# Side-chain changes in a nanobody against a chytrid Rieske protein

A site made largely of loops, with charged side chains interspersed among nonpolar ones, poses a chemical problem: a binder has to bury surface while compensating any polar group it removes from water. The target here, a Rieske domain-containing protein from Chytridiomycetes, presented such a site.

Target sequence: MTRSLTYFPAGRVSDYAVDTPATPTDPAQDDSEPFACKLITLPAPEPSPGSLVPLPAKKLAVFFRPDMGKFWAVNNICPHQGGSFAKGSLIDIEDFGIKWGVAVVCPLHSWSFHADNGECDRSRFVLDTHDVRVLSADGTTVEQKAGVIFSPDMSVEVSIEPKNKDVPGPRRDFGGVPLE

Starting nanobody (VHH): QVQLVESGGGSVQAGGSLRLSCVASGDTDSIKTMGWFRQAPGKEREGVAALLVINQFTYYADSVKGRFTVSLDNAKNTVYLQMNSLKPEDTALYYCAASLRKNIRKDPRGNVDYWGQGTQVTVSA

Folding the sequences together gives this model.
Amino acid sequence: MTRSLTYFPAGRVSDYAVDTPATPTDPAQDDSEPFACKLITLPAPEPSPGSLVPLPAKKLAVFFRPDMGKFWAVNNICPHQGGSFAKGSLIDIEDFGIKWGVAVVCPLHSWSFHADNGECDRSRFVLDTHDVRVLSADGTTVEQKAGVIFSPDMSVEVSIEPKNKDVPGPRRDFGGVPLE
Amino acid sequence: QVQLVESGGGSVQAGGSLRLSCVASGDTDSIKTMGWFRQAPGKEREGVAALLVINQFTYYADSVKGRFTVSLDNAKNTVYLQMNSLKPEDTALYYCAASLRKNIRKDPRGNVDYWGQGTQVTVSA
């Protein structure tokens, strides 16, 4: 039996400033692409059977890049020292002319984590990454790729479980409390 | 300073394999990224494969994905390029490269700090 992810509402496409800018990035400036970010609080997990200790609700930083027609969702807490990715950036990374992928960059120490698999450029820490789906009005999942323009009223949903739970490495989130 | 010395180049028929080696010496603790470039006659030098030293995370040019593997032996300060299923289009001078920086966000071609002398790979039809 194929396991499917369970999803949680993350608003509508319009909440992510999805009007695509017509103006390309000035070549003399930072090559960052336009994006939007929103914090989504997941439902608090159920305590273990027999325990009354509440578990903290996880917050996801959800990013949208209109130029790529794609959303990403990551645990908001940097596993290095607890920076908030909602205050960071989402960039393309190339080393030696070879694209690594899209990364979230923590604002505290500029550690980069791959936005799909959660792997870090500087350590064995892994960032939880979550799946994001966009639903049309009839509930059908819409493909996310460059050139796709979403209707502003389409629903955005994030997976409750990480999509990268099989990636090995230490994960930590400082009890869900960002340093800043 | 860092010196990079490549070896393992040679001639092989299409479908064959070669393994390139690059030994780093000198101040190797400063190296953050190692990898390979190649340059065919009349073409610009292009990145082939790269590896982050800290976690050995690897990246490949689309033209070599699934055929080439980059790896690192930290104890020997040696990076390898295993090249399988070689094609005549892989014929080039292959350069080992090292950078003192990670994640060259604004200059994807330009931030190599050290180059090797190159080793020739020739793949005949």

All structures and outcomes were computed, with each change judged by a predicted interface score and nothing measured in the laboratory. Each variant was built on the working design, the best up to that point, and compared with it. Residues are numbered sequentially along each chain, not by an antibody scheme.

## Positions across the three CDRs

The starting nanobody could not be placed reliably on the target, so its contacts were unknown. Changing its CDR1 glycine 35 to asparagine gave a predicted loss. The placement stayed uncertain, leaving no contacts to explain the result.

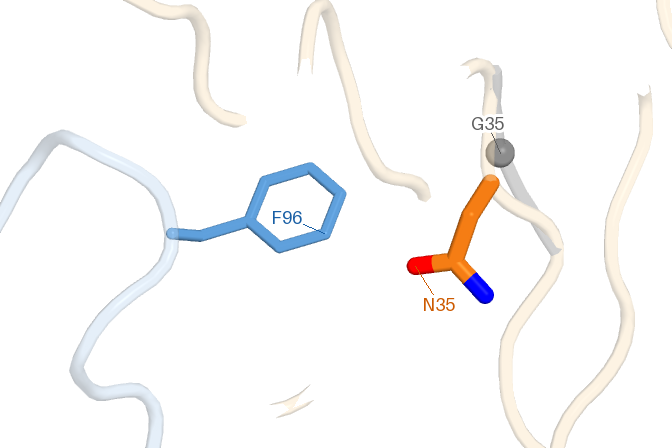
Glycine 35 to asparagine near target Phe96, with the old binder overlaid on the new pose, the old residue gray, the new orange and the target blue. The close-ups each come from a single predicted structure, whose polar contacts are dashed; the text counts only contacts that most of the models share.

In CDR2, phenylalanine 57 to asparagine exchanged an aromatic ring for a small amide. This variant scored below the starting design and also lacked a dependable pose. The ring may have offered useful nonpolar surface.

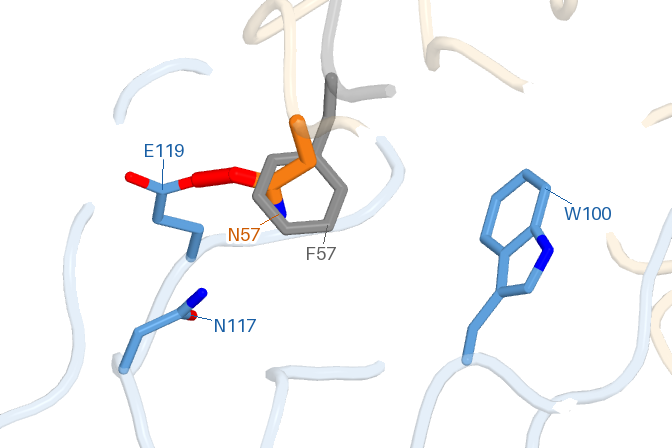
Phenylalanine 57 to asparagine, with target Trp100, Asn117 and Glu119.

Arginine 105 to phenylalanine replaced a positive charge in CDR3 with a ring. The result was inferior by the score, and with the binding geometry unresolved, the cause was unclear.

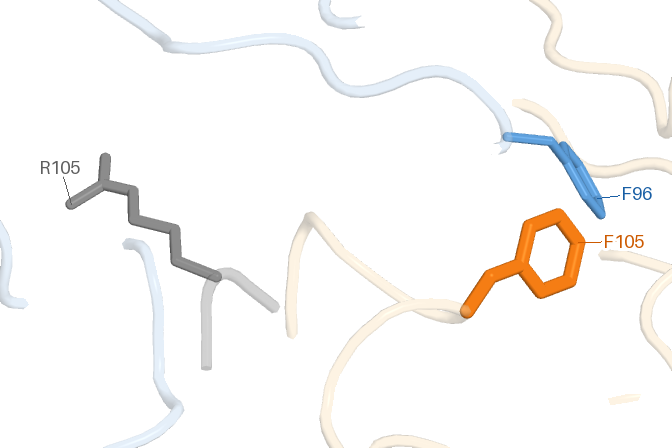
Arginine 105 to phenylalanine, overlaid near target Phe96.

Phenylalanine 57 to aspartate put a negative charge in CDR2. The variant was predicted to bind worse, again without a settled placement. Both small polar replacements had lost ground, suggesting a preference for bulk or hydrophobicity here.

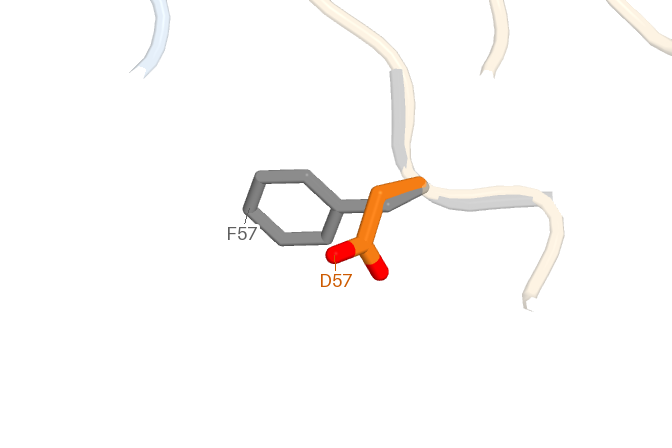
Phenylalanine 57 to aspartate, with no target residue near enough to draw.

Also in CDR2, leucine 52, whose partners were unknown, was changed to tryptophan. The variant scored above the start and became the working design. A credible pose now emerged, with Trp52 lying against target Trp100, Cys120 and Asp121. The broad, flat indole probably supplied an anchoring surface that leucine could not.

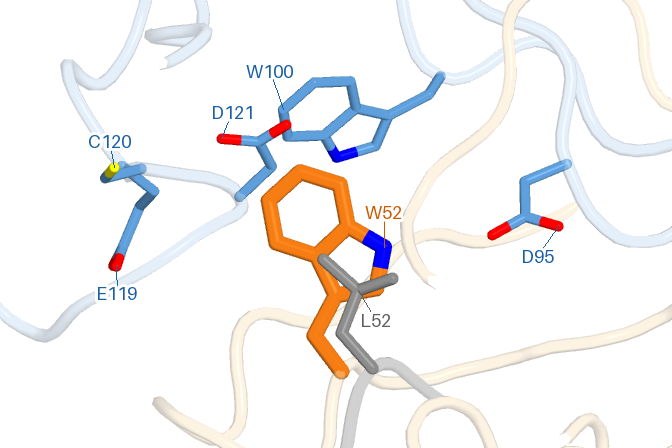
Leucine 52 to tryptophan, with target Asp95, Trp100, Glu119, Cys120 and Asp121.

## CDR3 and the target loop around Asp95

With Trp52 in place, binder asparagine 111, which had no consistent target partner, was changed to aspartate. A predicted loss followed, and the pose became uncertain. The new carboxylate may have been repelled by the target's acidic Glu94 and Asp95.

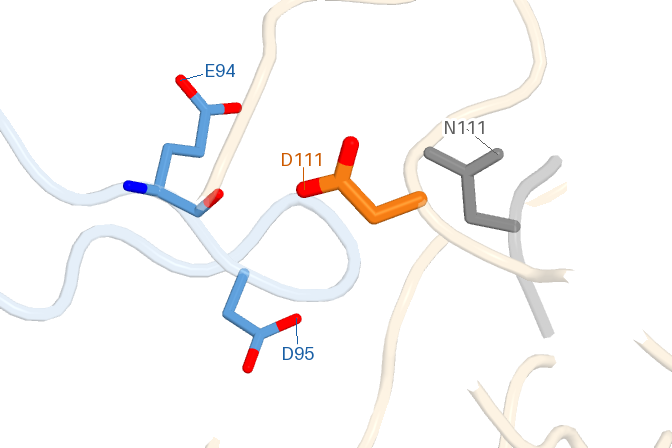
Asparagine 111 to aspartate, with target Glu94 and Asp95.

Asparagine 103 to leucine altered a CDR3 residue that only grazed target Ile93, Asp95 and Asp121. This variant scored below the working design and could not be positioned reliably. An amide may suit the two carboxylates better than a hydrocarbon does, though such faint contacts were thin evidence.

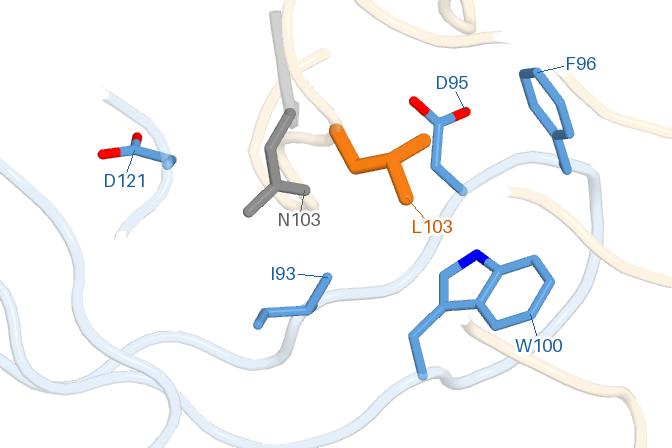
Asparagine 103 to leucine, with target Ile93, Asp95, Phe96, Trp100 and Asp121.

Serine 99 to methionine lengthened a CDR3 side chain that rested against target Phe96. The predicted gain was large, and Met99 joined Trp52 in the working design. Methionine contacted both Asp95 and Phe96 of the target.

Contacts shifted elsewhere too. Binder Lys32 gained a salt bridge to target Asp95, while binder Thr33 gained a hydrogen bond to that aspartate and packing against target Trp100. Binder Tyr59 and Lys106 lost contact with target Asp95 and Pro27, respectively. The flexible, nonpolar methionine likely filled space beside Phe96 and helped CDR1 settle against the target.

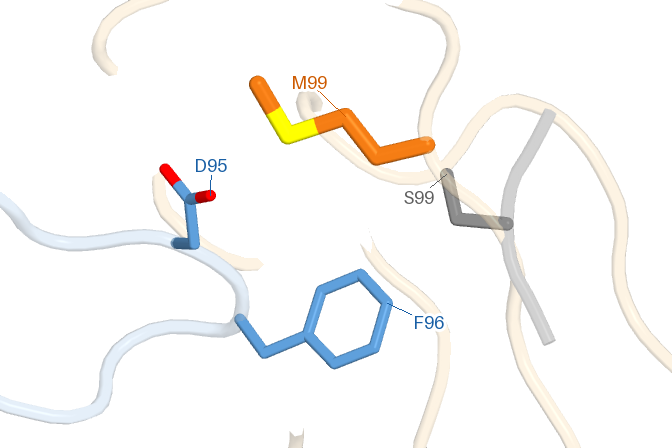
Serine 99 to methionine, with target Asp95 and Phe96.

The binder's neighbouring leucine 100, which made no persistent contact with the target, was changed to lysine. The variant was far inferior by the score and had no trustworthy pose. Direct contacts did not explain this; the leucine may instead support the shape of CDR3.

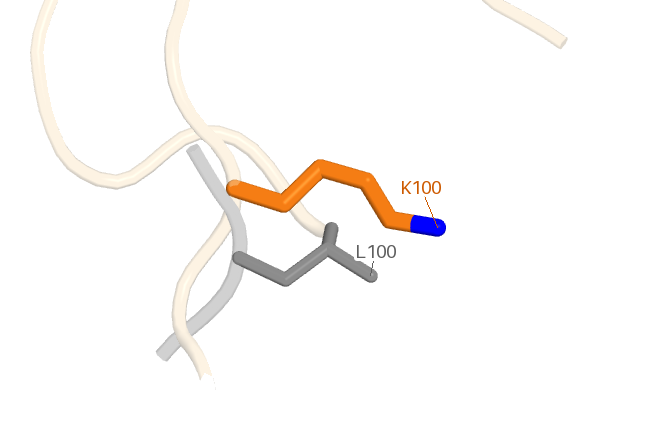
Leucine 100 to lysine, with no target residue near enough to draw.

## CDR2 and the target segment around Glu119

Tryptophan 52 to isoleucine replaced a binder ring that now lay against target Ile93, Trp100, Glu119, Cys120 and Asp121 and hydrogen-bonded to Asp95. The variant was predicted to bind far worse. Isoleucine merely brushed Asp95. Binder Thr33 also lost its packing with target Trp100, and binder Tyr59 lost both its contact with target Lys99 and its hydrogen bond to the Trp100 backbone. Like leucine, isoleucine lacks the indole's reach and NH donor, which apparently helped hold neighbouring contacts in place.

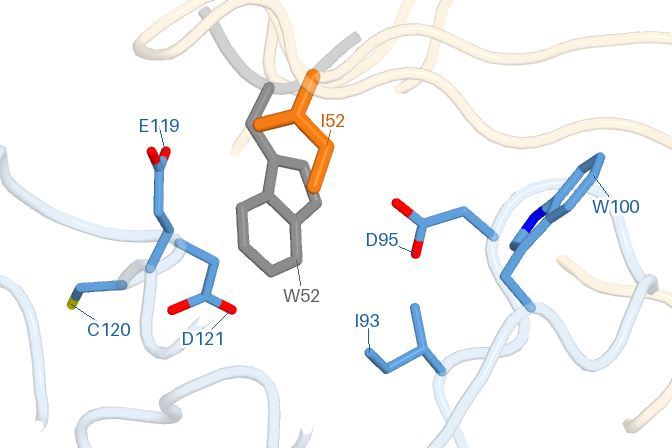
Tryptophan 52 to isoleucine, with target Ile93, Asp95, Trp100, Glu119, Cys120 and Asp121.

Binder asparagine 55, which hydrogen-bonded to target Glu119 and the backbone of Cys120, was changed to threonine. This brought a large predicted loss. Threonine kept a hydrogen bond to Glu119 and packed against it, but the bond to Cys120 disappeared. The longer amide probably bridged two partners that the hydroxyl could not span.

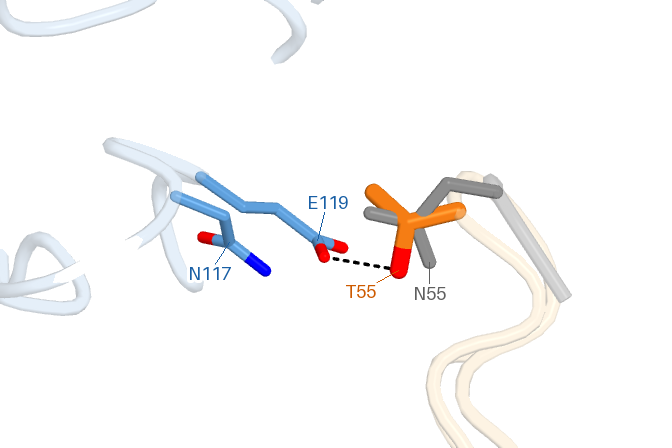
Asparagine 55 to threonine, overlaid near target Asn117 and Glu119.

## CDR1 and CDR3 around Phe96 and the adjoining surface

In CDR1, threonine 33 hydrogen-bonded to target Asp95 and nestled among Asp95, Phe96 and Trp100. When it was changed to histidine, the variant scored far below the working design. No reliable pose remained, perhaps because the imidazole was too wide for the space.

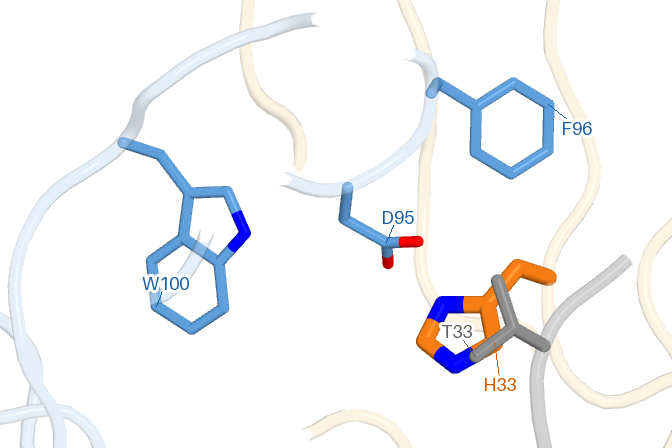
Threonine 33 to histidine, with target Asp95, Phe96 and Trp100.

Threonine 33 to lysine substituted a positive charge for the hydroxyl that met target Asp95. The predicted loss was large, and the placement became doubtful. Although lysine can pair with aspartate, its long chain likely did not fit where threonine had.

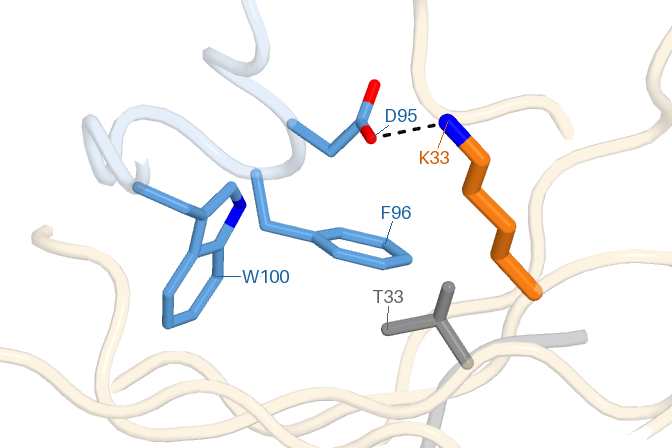
Threonine 33 to lysine, with target Asp95, Phe96 and Trp100.

Glycine 35 to glutamine added a side chain at a CDR1 position in marginal contact with target Phe96. The variant proved far inferior by the score, with no well-defined pose. Together with the earlier asparagine result, this suggested that glycine leaves room for the target's ring, or that an amide is poorly tolerated there.

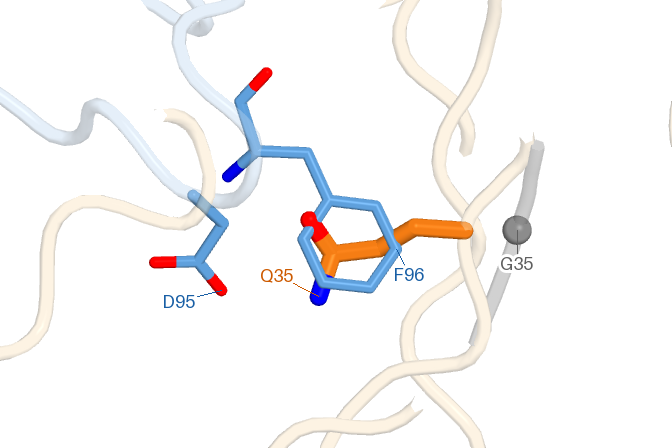
Glycine 35 to glutamine, overlaid on the earlier pose with target Asp95 and Phe96.

In CDR3, isoleucine 104 lightly touched Ala28 and Gln29 in a target helix. Changing it to tryptophan gave a variant predicted to bind far worse, whose placement was unresolved. Those slight contacts did not account for so large an effect, although the bulky ring may have distorted CDR3.

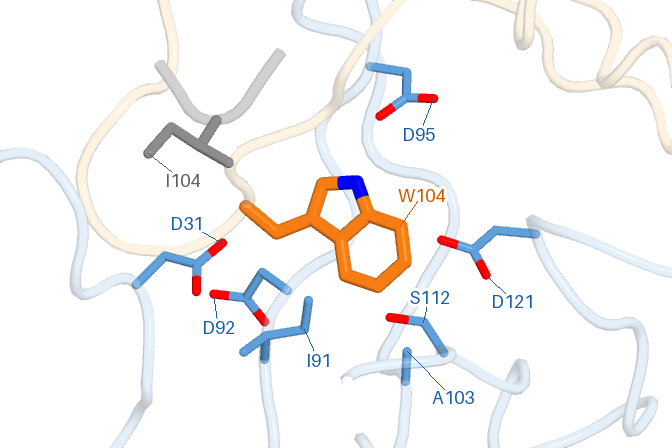
Isoleucine 104 to tryptophan, overlaid on the earlier pose with target residues including Asp31, Ile91, Asp92 and Asp95.

Threonine 33 to isoleucine kept the branched shape beside target Phe96 and Trp100 but removed the hydroxyl bonded to Asp95. It scored far below the working design and yielded no dependable pose. All three replacements were larger than threonine, so this position probably favored compactness along with a well-placed hydrogen bond; the variants did not separate the two.

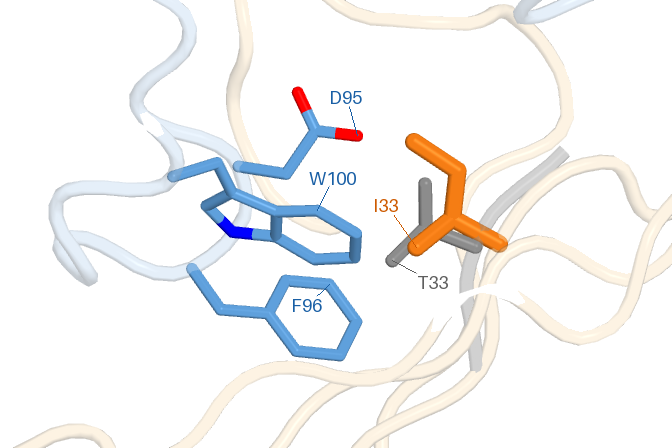
Threonine 33 to isoleucine, overlaid on the earlier pose with target Asp95, Phe96 and Trp100.

Proline 108 to serine changed a CDR3 residue that sat against target Gly97. The outcome was a predicted loss. Ser108 formed backbone-to-backbone hydrogen bonds with target Glu94 and Asp95, while binder Tyr59 lost its bond to the backbone of target Trp100. Removing the proline ring may have loosened CDR3 and shifted the binder, at a cost the new bonds did not repay.

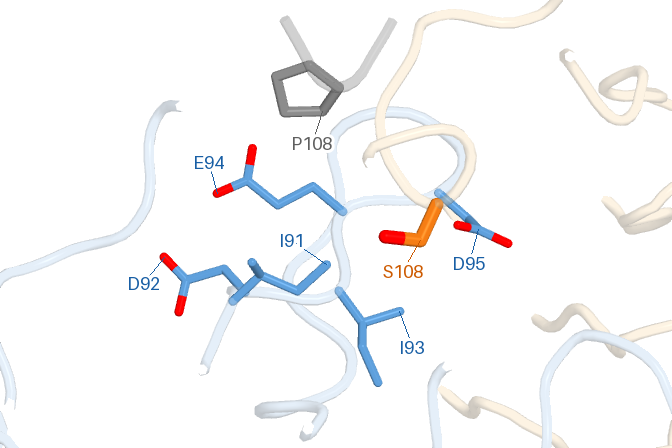
Proline 108 to serine, overlaid near target Ile91, Asp92, Ile93, Glu94 and Asp95.

## The interface as a whole

The best design overall carried two changes, leucine 52 to tryptophan and serine 99 to methionine. It scored far above the start, and its interface was predicted with confidence.

Final sequence: QVQLVESGGGSVQAGGSLRLSCVASGDTDSIKTMGWFRQAPGKEREGVAALWVINQFTYYADSVKGRFTVSLDNAKNTVYLQMNSLKPEDTALYYCAAMLRKNIRKDPRGNVDYWGQGTQVTVSA

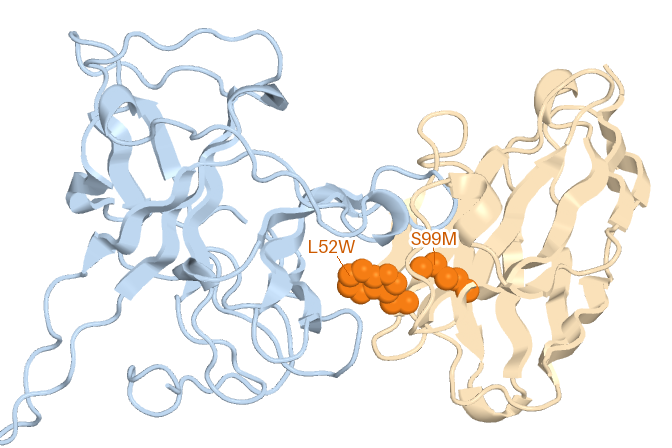
The final complex, with the target pale blue, the binder pale orange and the changed side chains, Trp52 and Met99, as orange spheres.

The predictions favored a binder that covered the target's aromatic Phe96 and Trp100 while supplying polar partners to the nearby acids. Binder Met99 surrounded Phe96 together with Thr33, Ala50, Ala97, Val112 and framework Phe37. Binder Thr33, Ala50, Trp52, Phe57 and Tyr59 covered Trp100. Binder Lys32 formed salt bridges with target Asp95 and Asp121, and binder Asn111 hydrogen-bonded to the backbone of target Glu94 and Phe96. Several of these positions, including 32, 37 and 59, were never varied, so their roles rested on modelled contacts alone.

Among the binder positions tested, the predictions favored a broad aromatic with a hydrogen-bond donor at 52, a flexible nonpolar chain at 99, a compact hydroxyl-bearing residue at 33, a ring at 57 and neutral amides at 55 and 111. They disfavored larger residues at 33 and 35, aliphatic ones at 52 and added negative charge at 57 or 111. They also favored keeping Leu100, Asn103, Ile104, Arg105 and Pro108 in CDR3, where having little contact with the target did not make a residue safe to change.